Scientist: The target is a zinc finger DksA/TraR C4-type domain-containing protein from the Terrabacteria group: MEATKISELRRALEQRQTEIQAEVDRMGDEIRSIGQDQGDEKGSLGNHFAEDGTNVTEAERLSTIGDDLREVLAQIEGAIGRLDDGTYGACQRCGKPINPERLEAFPYVAYDIDCQTILERENALRAGR

The starting binder is a nanobody, numbered sequentially along its chain: QVQLQESGGGLVQAGGSLRLSCTVSGRTYRIYAMGWFRQAAGKGREFVAAMNGFVGSAYHTDSVKGRFTISKDSAKNTMYLQMNSLKPEDTAVYYCAHLNSPVQSLDPEYFSNWGQGTQVTVSS

A model of the two together, with the target as the first chain:
């Protein structure tokens, strides 16, 4: 990969990293705000079924989205490191080139599709399946 | 349950333009990408375009490059497909779908939550 392309991709990933981190931070603040509302007065506890259930469901949604965003942040950080080390575009499991079309759509992936599939199957087995 | 709703299809003359919309409703847990697929009569679903939800990168199949542009409005949970220079060969039902597999592939088997589709008909 040419140095100019490396610089452009690195800058684009860094910009997205900053944007995603800001989104994660905003979602964390919103989840904390929901928790403060639920920790209010004794009288509030008596009417929780609709509002508290709604707030818990919303907090769970935001937490799940935040976890996905943090996972992508970790992948972006790894991709930036591989750009710096000169290993970008090689599967970190088997060493074969990652499909360029897949890298165009998902510039932060570390594994080719076959190895990624194996790793996801291994993760499922460790979860006790 | 996540639901996707396509809109914006219709009848248009060759050379014309349409903009398709895909609106997401319901609970979403994983947002790796959103994609457009199409199905002509008697054929299987074929990939048209996808947009990564995190980094904004997009990929278009060769037959639509330069003519179709995928875009996203994250604030509205809406994905668009701007279709210019339409040809009769673009006639198909267009579907949007959600990539929620951690494998992160453009193959349709990794997409889910398919919409009901919107018909695009391009007359000669």
């Amino acid at each position: 990969m040419e140095a100019t392309k490396i610089s452009e991709l690195r800058r684009a990933l860094e910009q997205r990293q900053t944007e995603i981190q800001a989104e994660v931070d905003r979602m964390g603040d919103e989840i904390r705000s929901i928790g403060q509302d639920q920790g209010d007065e004794k009288g509030s506890l008596g009417n929780h079924f609709a509002e508290d259930g709604t707030n818990v469901t919303e907090a769970e949604r935001l937490s799940t989205i935040g976890d996905d965003l943090r996972e992508v942040l970790a992948q972006i950080e790894g991709a930036i490191g591989r750009l710096d080390d000169g290993t970008y575009g090689a599967c970190q499991r088997c060493g074969k080139p990652i499909n360029p079309e897949r890298l165009e759509a998902f510039p932060y992936v570390a594994y080719d599709i076959d190895c990624q599939t194996i790793l996801e199957r291994e993760n499922a087995l460790r979860a006790g399946r | 349950q996540v639901q996707l709703q396509e809109s914006g299809g219709g009848l248009v003359q060759a050379g014309g333009s349409l903009r398709l919309s895909c609106t997401v409703s319901g609970r979403t847990y994983r947002i790796y990408a959103m994609g457009w697929f199409r199905q002509a009569a008697g054929k299987g679903r074929e990939f048209v375009a996808a947009m990564n939800g995190f980094v904004g990168s997009a990929y278009h199949t060769d037959s639509v490059k330069g003519r179709f542009t995928i875009s996203k409005d994250s604030a509205k949970n809406t994905m668009y497909l701007q279709m210019n220079s339409l040809k009769p060969e673009d006639t198909a039902v267009y579907y949007c779908a959600h990539l929620n597999s951690p494998v992160q592939s453009l193959d349709p088997e990794y997409f889910s939550n398919w919409g009901q589709g919107t018909q695009v008909t391009v007359s000669s």

Where do they meet?

Colleague: On the target's F106–V109 loop and nearby helices, which present hydrophobic L69, V72 and I113 among charged R16, D68, E101, R102 and E120. All structures and outcomes here are predictions, untested by experiment. Each round is compared with the baseline, the best design so far.

Scientist: After R to I at position 27 and S to H at position 57, does the nanobody bind more or less avidly?

Colleague: Less avidly, the prediction says, with no reliable pose. Binder R27 in CDR1 forms a salt bridge with target E60, which isoleucine cannot, and S57 in CDR2 hydrogen-bonds to the target backbone at E104 and A105. Either substitution could be responsible.

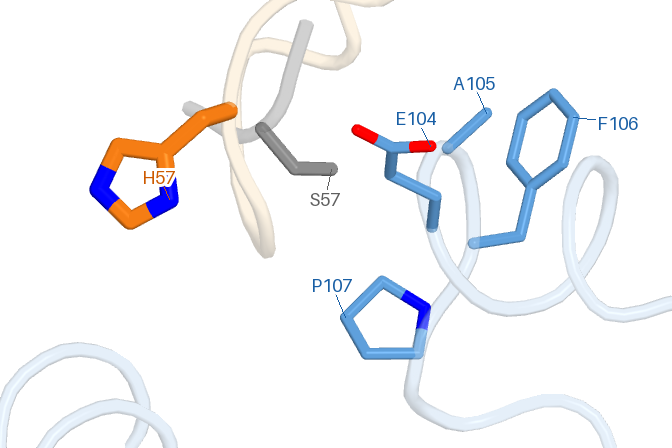
S to H at position 57, overlaid on the earlier pose near target E104–P107, with the old side chain gray, the new orange and the target blue. Each close-up shows one of several predicted models, with close polar atoms joined by dashes; some don't hold up in repeat predictions, and the text doesn't count them.

Scientist: Does V to F at position 55 bind less or more avidly than the baseline?

Colleague: About equally, as modelled. The ring keeps valine's contacts with target R16, I76, P107 and Y108 and adds L13, but the pose shifts, trading contacts elsewhere. Valine stays.

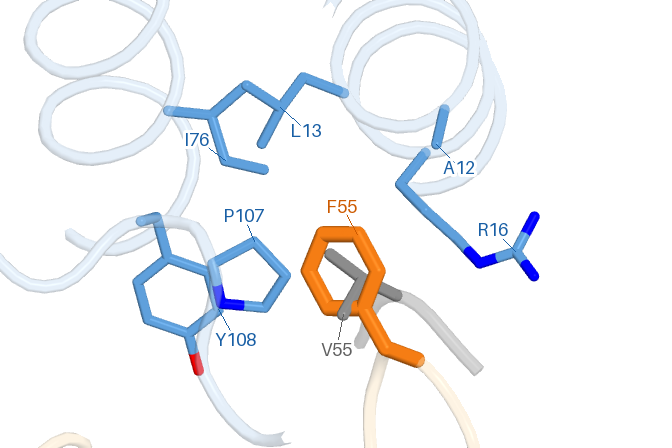
V to F at position 55, with target L13, R16, I76, P107 and Y108.

Scientist: Rate L to E at position 99 as positive, negative or null for affinity.

Colleague: Positive, by prediction, and it enters the baseline. This CDR3 leucine rests against target F106, whereas glutamate only grazes it, so the contacts don't explain the gain.

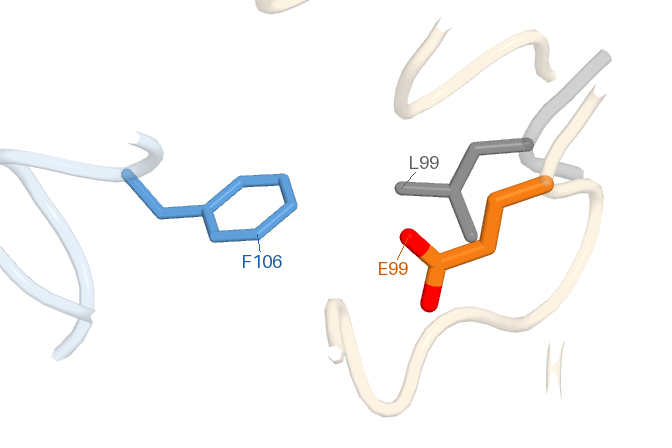
L to E at position 99, with target F106.

Scientist: Where does P to N at position 102 stand against the baseline?

Colleague: Far behind in predicted binding. Binder P102 in CDR3 lies against target E120. Asparagine yields no dependable pose, leaving the cause unclear.

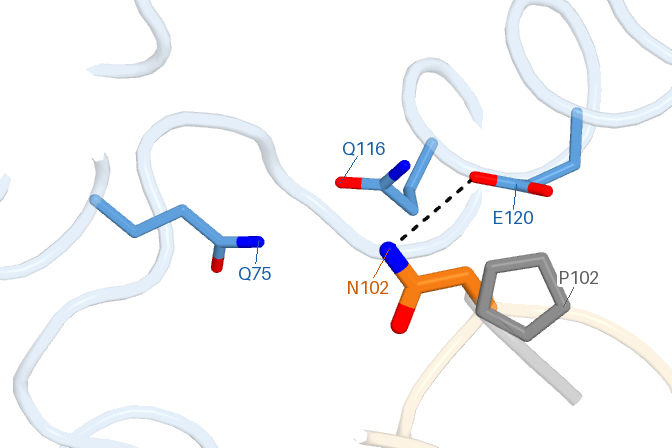
P to N at position 102, with target Q75, Q116 and E120.

Scientist: With A to N at position 58 and S to I at position 105, is binding worse?

Colleague: Yes, far worse in the model, with no trustworthy pose. Binder A58 brushes target E104, and S105 sits against target I113. Both replacements are bulkier, so either might crowd the interface.

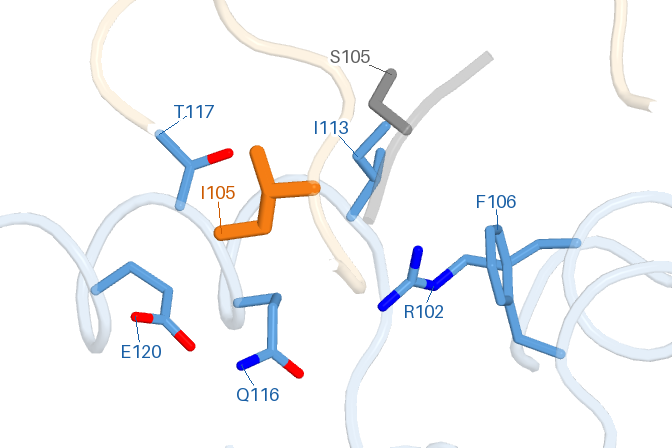
S to I at position 105, with target R102, F106 and I113.

Scientist: After V to I at position 55 and P to R at position 102, is binding more or less avid?

Colleague: More avid, the model suggests, and both are kept. Binder I55 retains contact with target R16, P107 and Y108, and its backbone takes over F54's hydrogen bond to R16. Binder R102 still touches target E120 and adds salt bridges to it and E71. Charge pairing plausibly helps, though neither substitution is isolated.

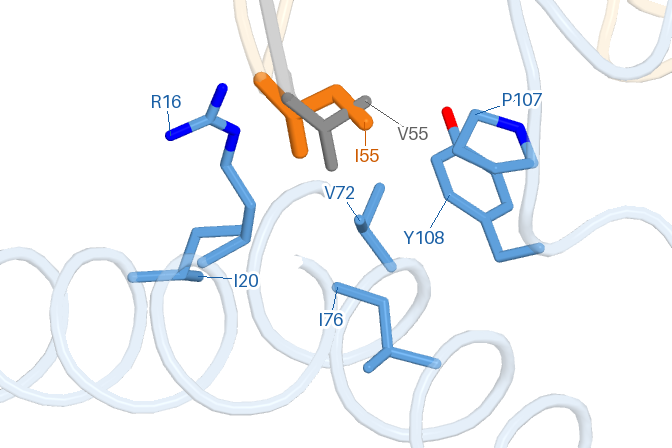
V to I at position 55, with target R16, P107 and Y108.

Scientist: Do L to Q at position 106 and Y to N at position 110 make it bind less or more avidly?

Colleague: Much less avidly, by prediction, and the pose is uncertain. In CDR3, L106 lies against target E101 and R102, while Y110 covers target I113 and hydrogen-bonds to T117. The polar replacements probably sacrifice hydrophobic packing.

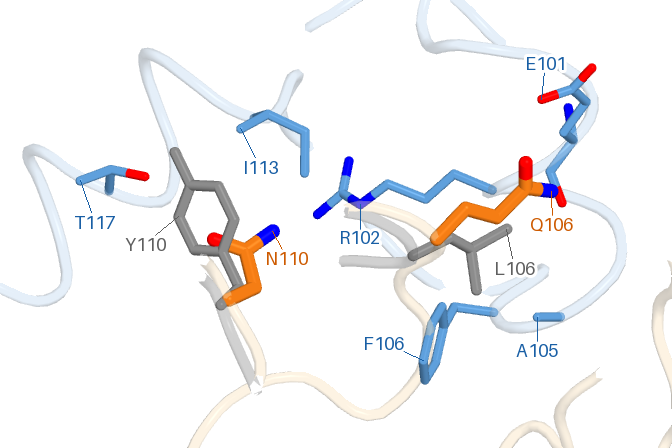
L to Q at position 106 and Y to N at position 110, overlaid on the earlier pose near target E101, R102, I113 and T117.

Scientist: Rate G to S at position 53 with N to E at position 100 for affinity.

Colleague: Positive, as computed, and both join the baseline. Neither position holds a lasting target contact before or after, although binder R30 now meets target T64. Any effect is presumably indirect, perhaps through loop shape.

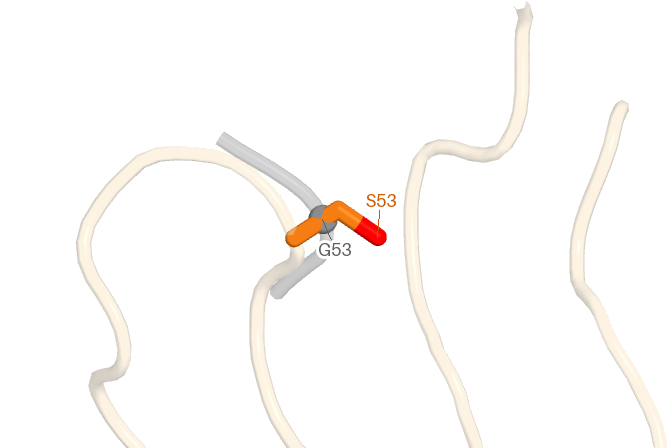
G to S at position 53, with no target residue close enough to draw.

Scientist: Where does S to K at position 57 stand?

Colleague: Far behind the baseline in predicted binding, without a credible pose. Binder S57 nestles against target A105 and hydrogen-bonds to its backbone. Together with the earlier histidine variant, this suggests room for only a small side chain.

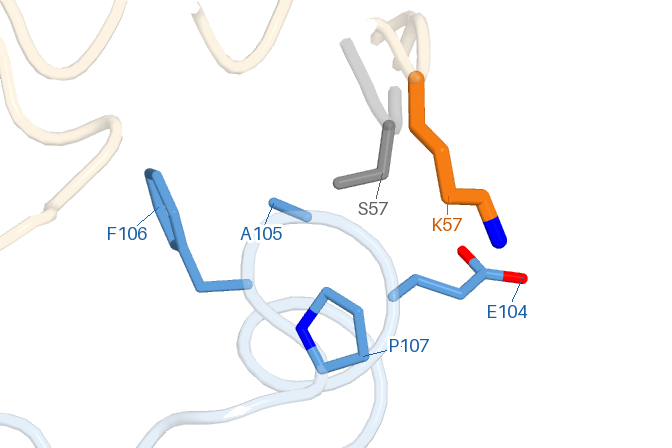
S to K at position 57, with target E104–P107.

Scientist: Is the variant with Y to F at position 29 and F to L at position 54 worse at binding?

Colleague: Yes, it is predicted to be much worse. Binder F29 keeps tyrosine's contacts with target R61 and T64 but loses I65. Binder F54 covers target D68, L69 and V72, whereas leucine, perhaps too small, makes no stable contact. Binder Y32 also loses target D68.

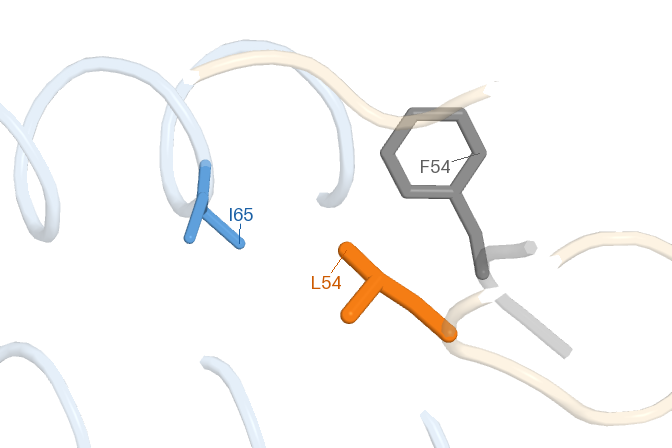
F to L at position 54, with the old binder overlaid on the new pose near target I65.

Scientist: After N to Y at position 52 and Q to W at position 104, does it bind more or less avidly?

Colleague: Far less avidly, in the prediction. Binder N52 and Q104 both hydrogen-bond to target Y108, and N52 also to the target's A105 backbone. The new rings touch target F106, and tryptophan reaches V109, but those bonds vanish and the pose moves. Added bulk seems a poor substitute for them.

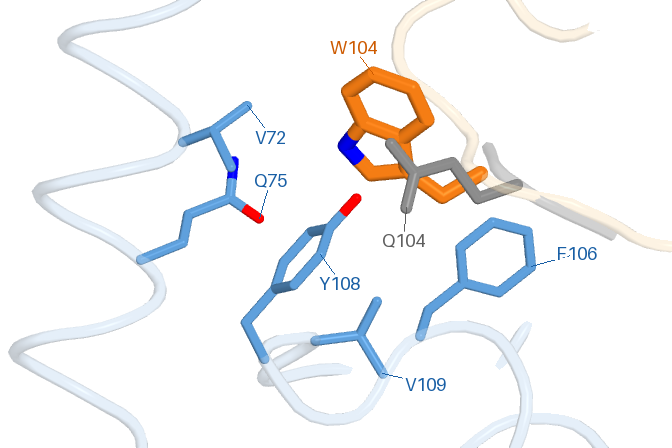
Q to W at position 104, with target F106, Y108 and V109.

Scientist: Does Y to D at position 32 bind less or more avidly than the baseline?

Colleague: Much less avidly, as modelled, with no convincing pose. Binder Y32 in CDR1 leans on target D68 and hydrogen-bonds to it. Aspartate is shorter and would likely repel that acid.

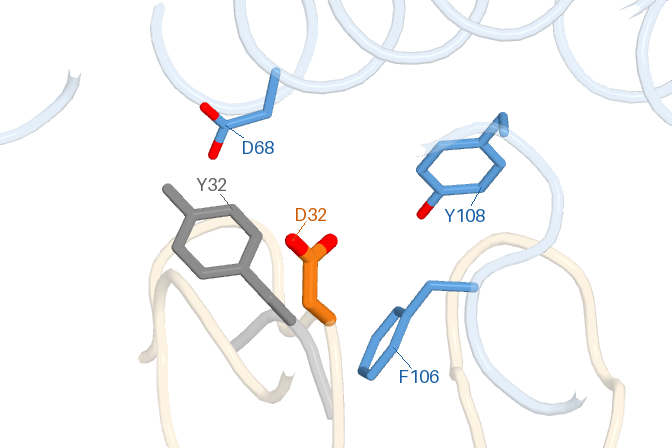
Y to D at position 32, overlaid on the earlier pose near target D68, F106 and Y108.

Scientist: Rate S to T at position 105 with L to K at position 106.

Colleague: Strongly negative for predicted affinity, and the pose is unresolved. Binder S105 only skims the target, while L106 rests on target E101 and R102. Lysine could clash in charge with that arginine, or threonine's branch could crowd the loop.

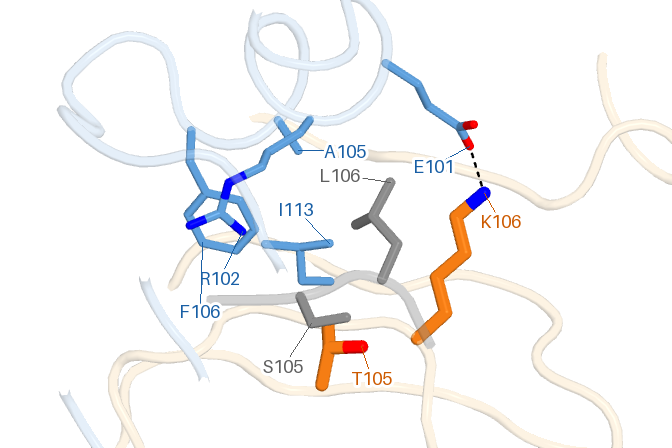
S to T at position 105 and L to K at position 106, with target E101, R102, F106 and I113.

Scientist: Where do Y to L at position 29 and Q to M at position 104 leave it?

Colleague: Behind the baseline in predicted binding. Binder Y29 spans target R61, T64 and I65, but leucine just grazes T64. Methionine keeps the backbone bond to target R102 and the F106 contact and gains V109, yet loses Y108. Either loss may matter.

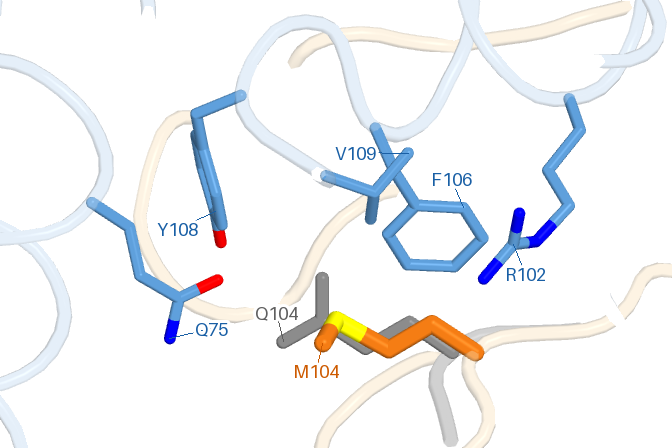
Q to M at position 104, with target R102, F106, Y108 and V109.

Scientist: Is Y to N at position 59 worse at binding?

Colleague: Yes, far worse by prediction. Binder Y59 in CDR2 lies across target E101 and E104, hydrogen-bonding to E101. Asparagine hardly reaches either, and new salt bridges elsewhere apparently don't compensate.

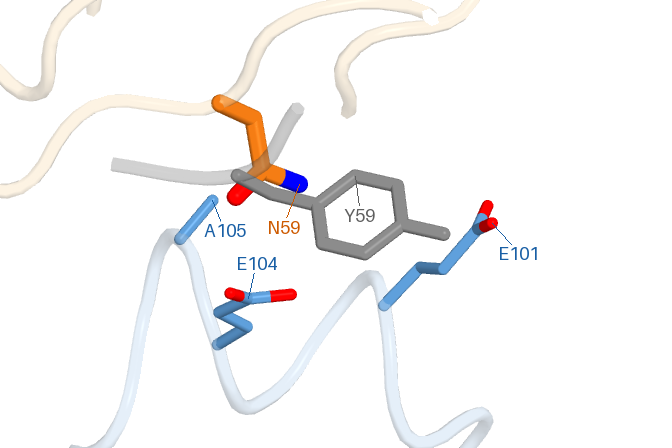
Y to N at position 59, with target E101, E104 and A105.

Scientist: After F to W at position 54 and R to H at position 102, is binding more or less avid?

Colleague: Far less avid, the model indicates, with no reliable pose. Tryptophan may overfill F54's place on target L69 and V72. Binder R102 by now pairs with target D68, a salt bridge that shorter, mostly neutral histidine would probably lose.

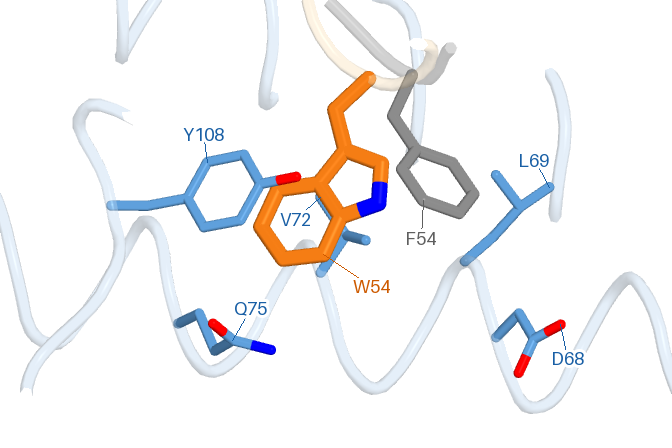
F to W at position 54, overlaid on the earlier pose near target D68, L69 and V72.

Scientist: Which design is best overall?

Colleague: The one carrying S53, I55, E99, E100 and R102, predicted to bind far better than the start, with a confidently modelled interface: QVQLQESGGGLVQAGGSLRLSCTVSGRTYRIYAMGWFRQAAGKGREFVAAMNSFIGSAYHTDSVKGRFTISKDSAKNTMYLQMNSLKPEDTAVYYCAHEESRVQSLDPEYFSNWGQGTQVTVSS

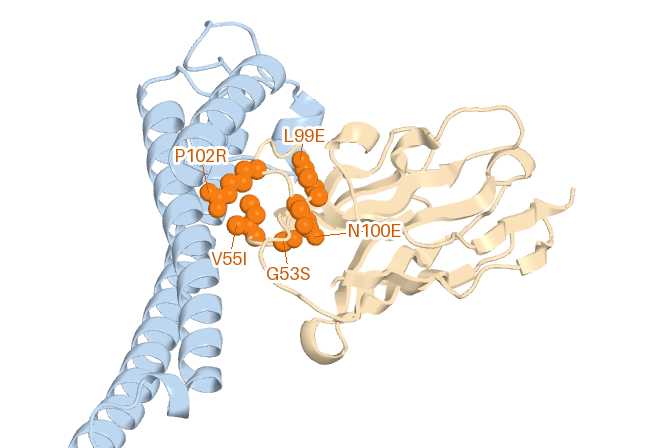
The final complex, with the target pale blue, the binder pale orange and side chains that differ from the start as orange spheres.

Scientist: What does this target want from a binder?

Colleague: The predictions favor tyrosines at binder positions 32 and 59, reaching target D68 and E101, and a small serine at 57 against the target backbone. Single substitutions support these three.

Paired substitutions suggest the rest. Binder N52 and Q104 supply hydrogen bonds to target Y108, and R102 supplies positive charge near the target's acids. Packing comes from binder Y29 on the target's R61–I65 stretch, F54 on L69 and V72, I55 on P107 and Y108, L106 on E101 and R102, and Y110 near T117. Binder S53, E99 and E100 are favored for reasons the contacts leave open.

The predictions argue against acid at binder position 32, shortening 59 and enlarging 57. More tentatively, avoid enlarging 105, resizing 54, making 106 polar, or trading the hydrogen bonds at 52 and 104 for hydrophobic bulk.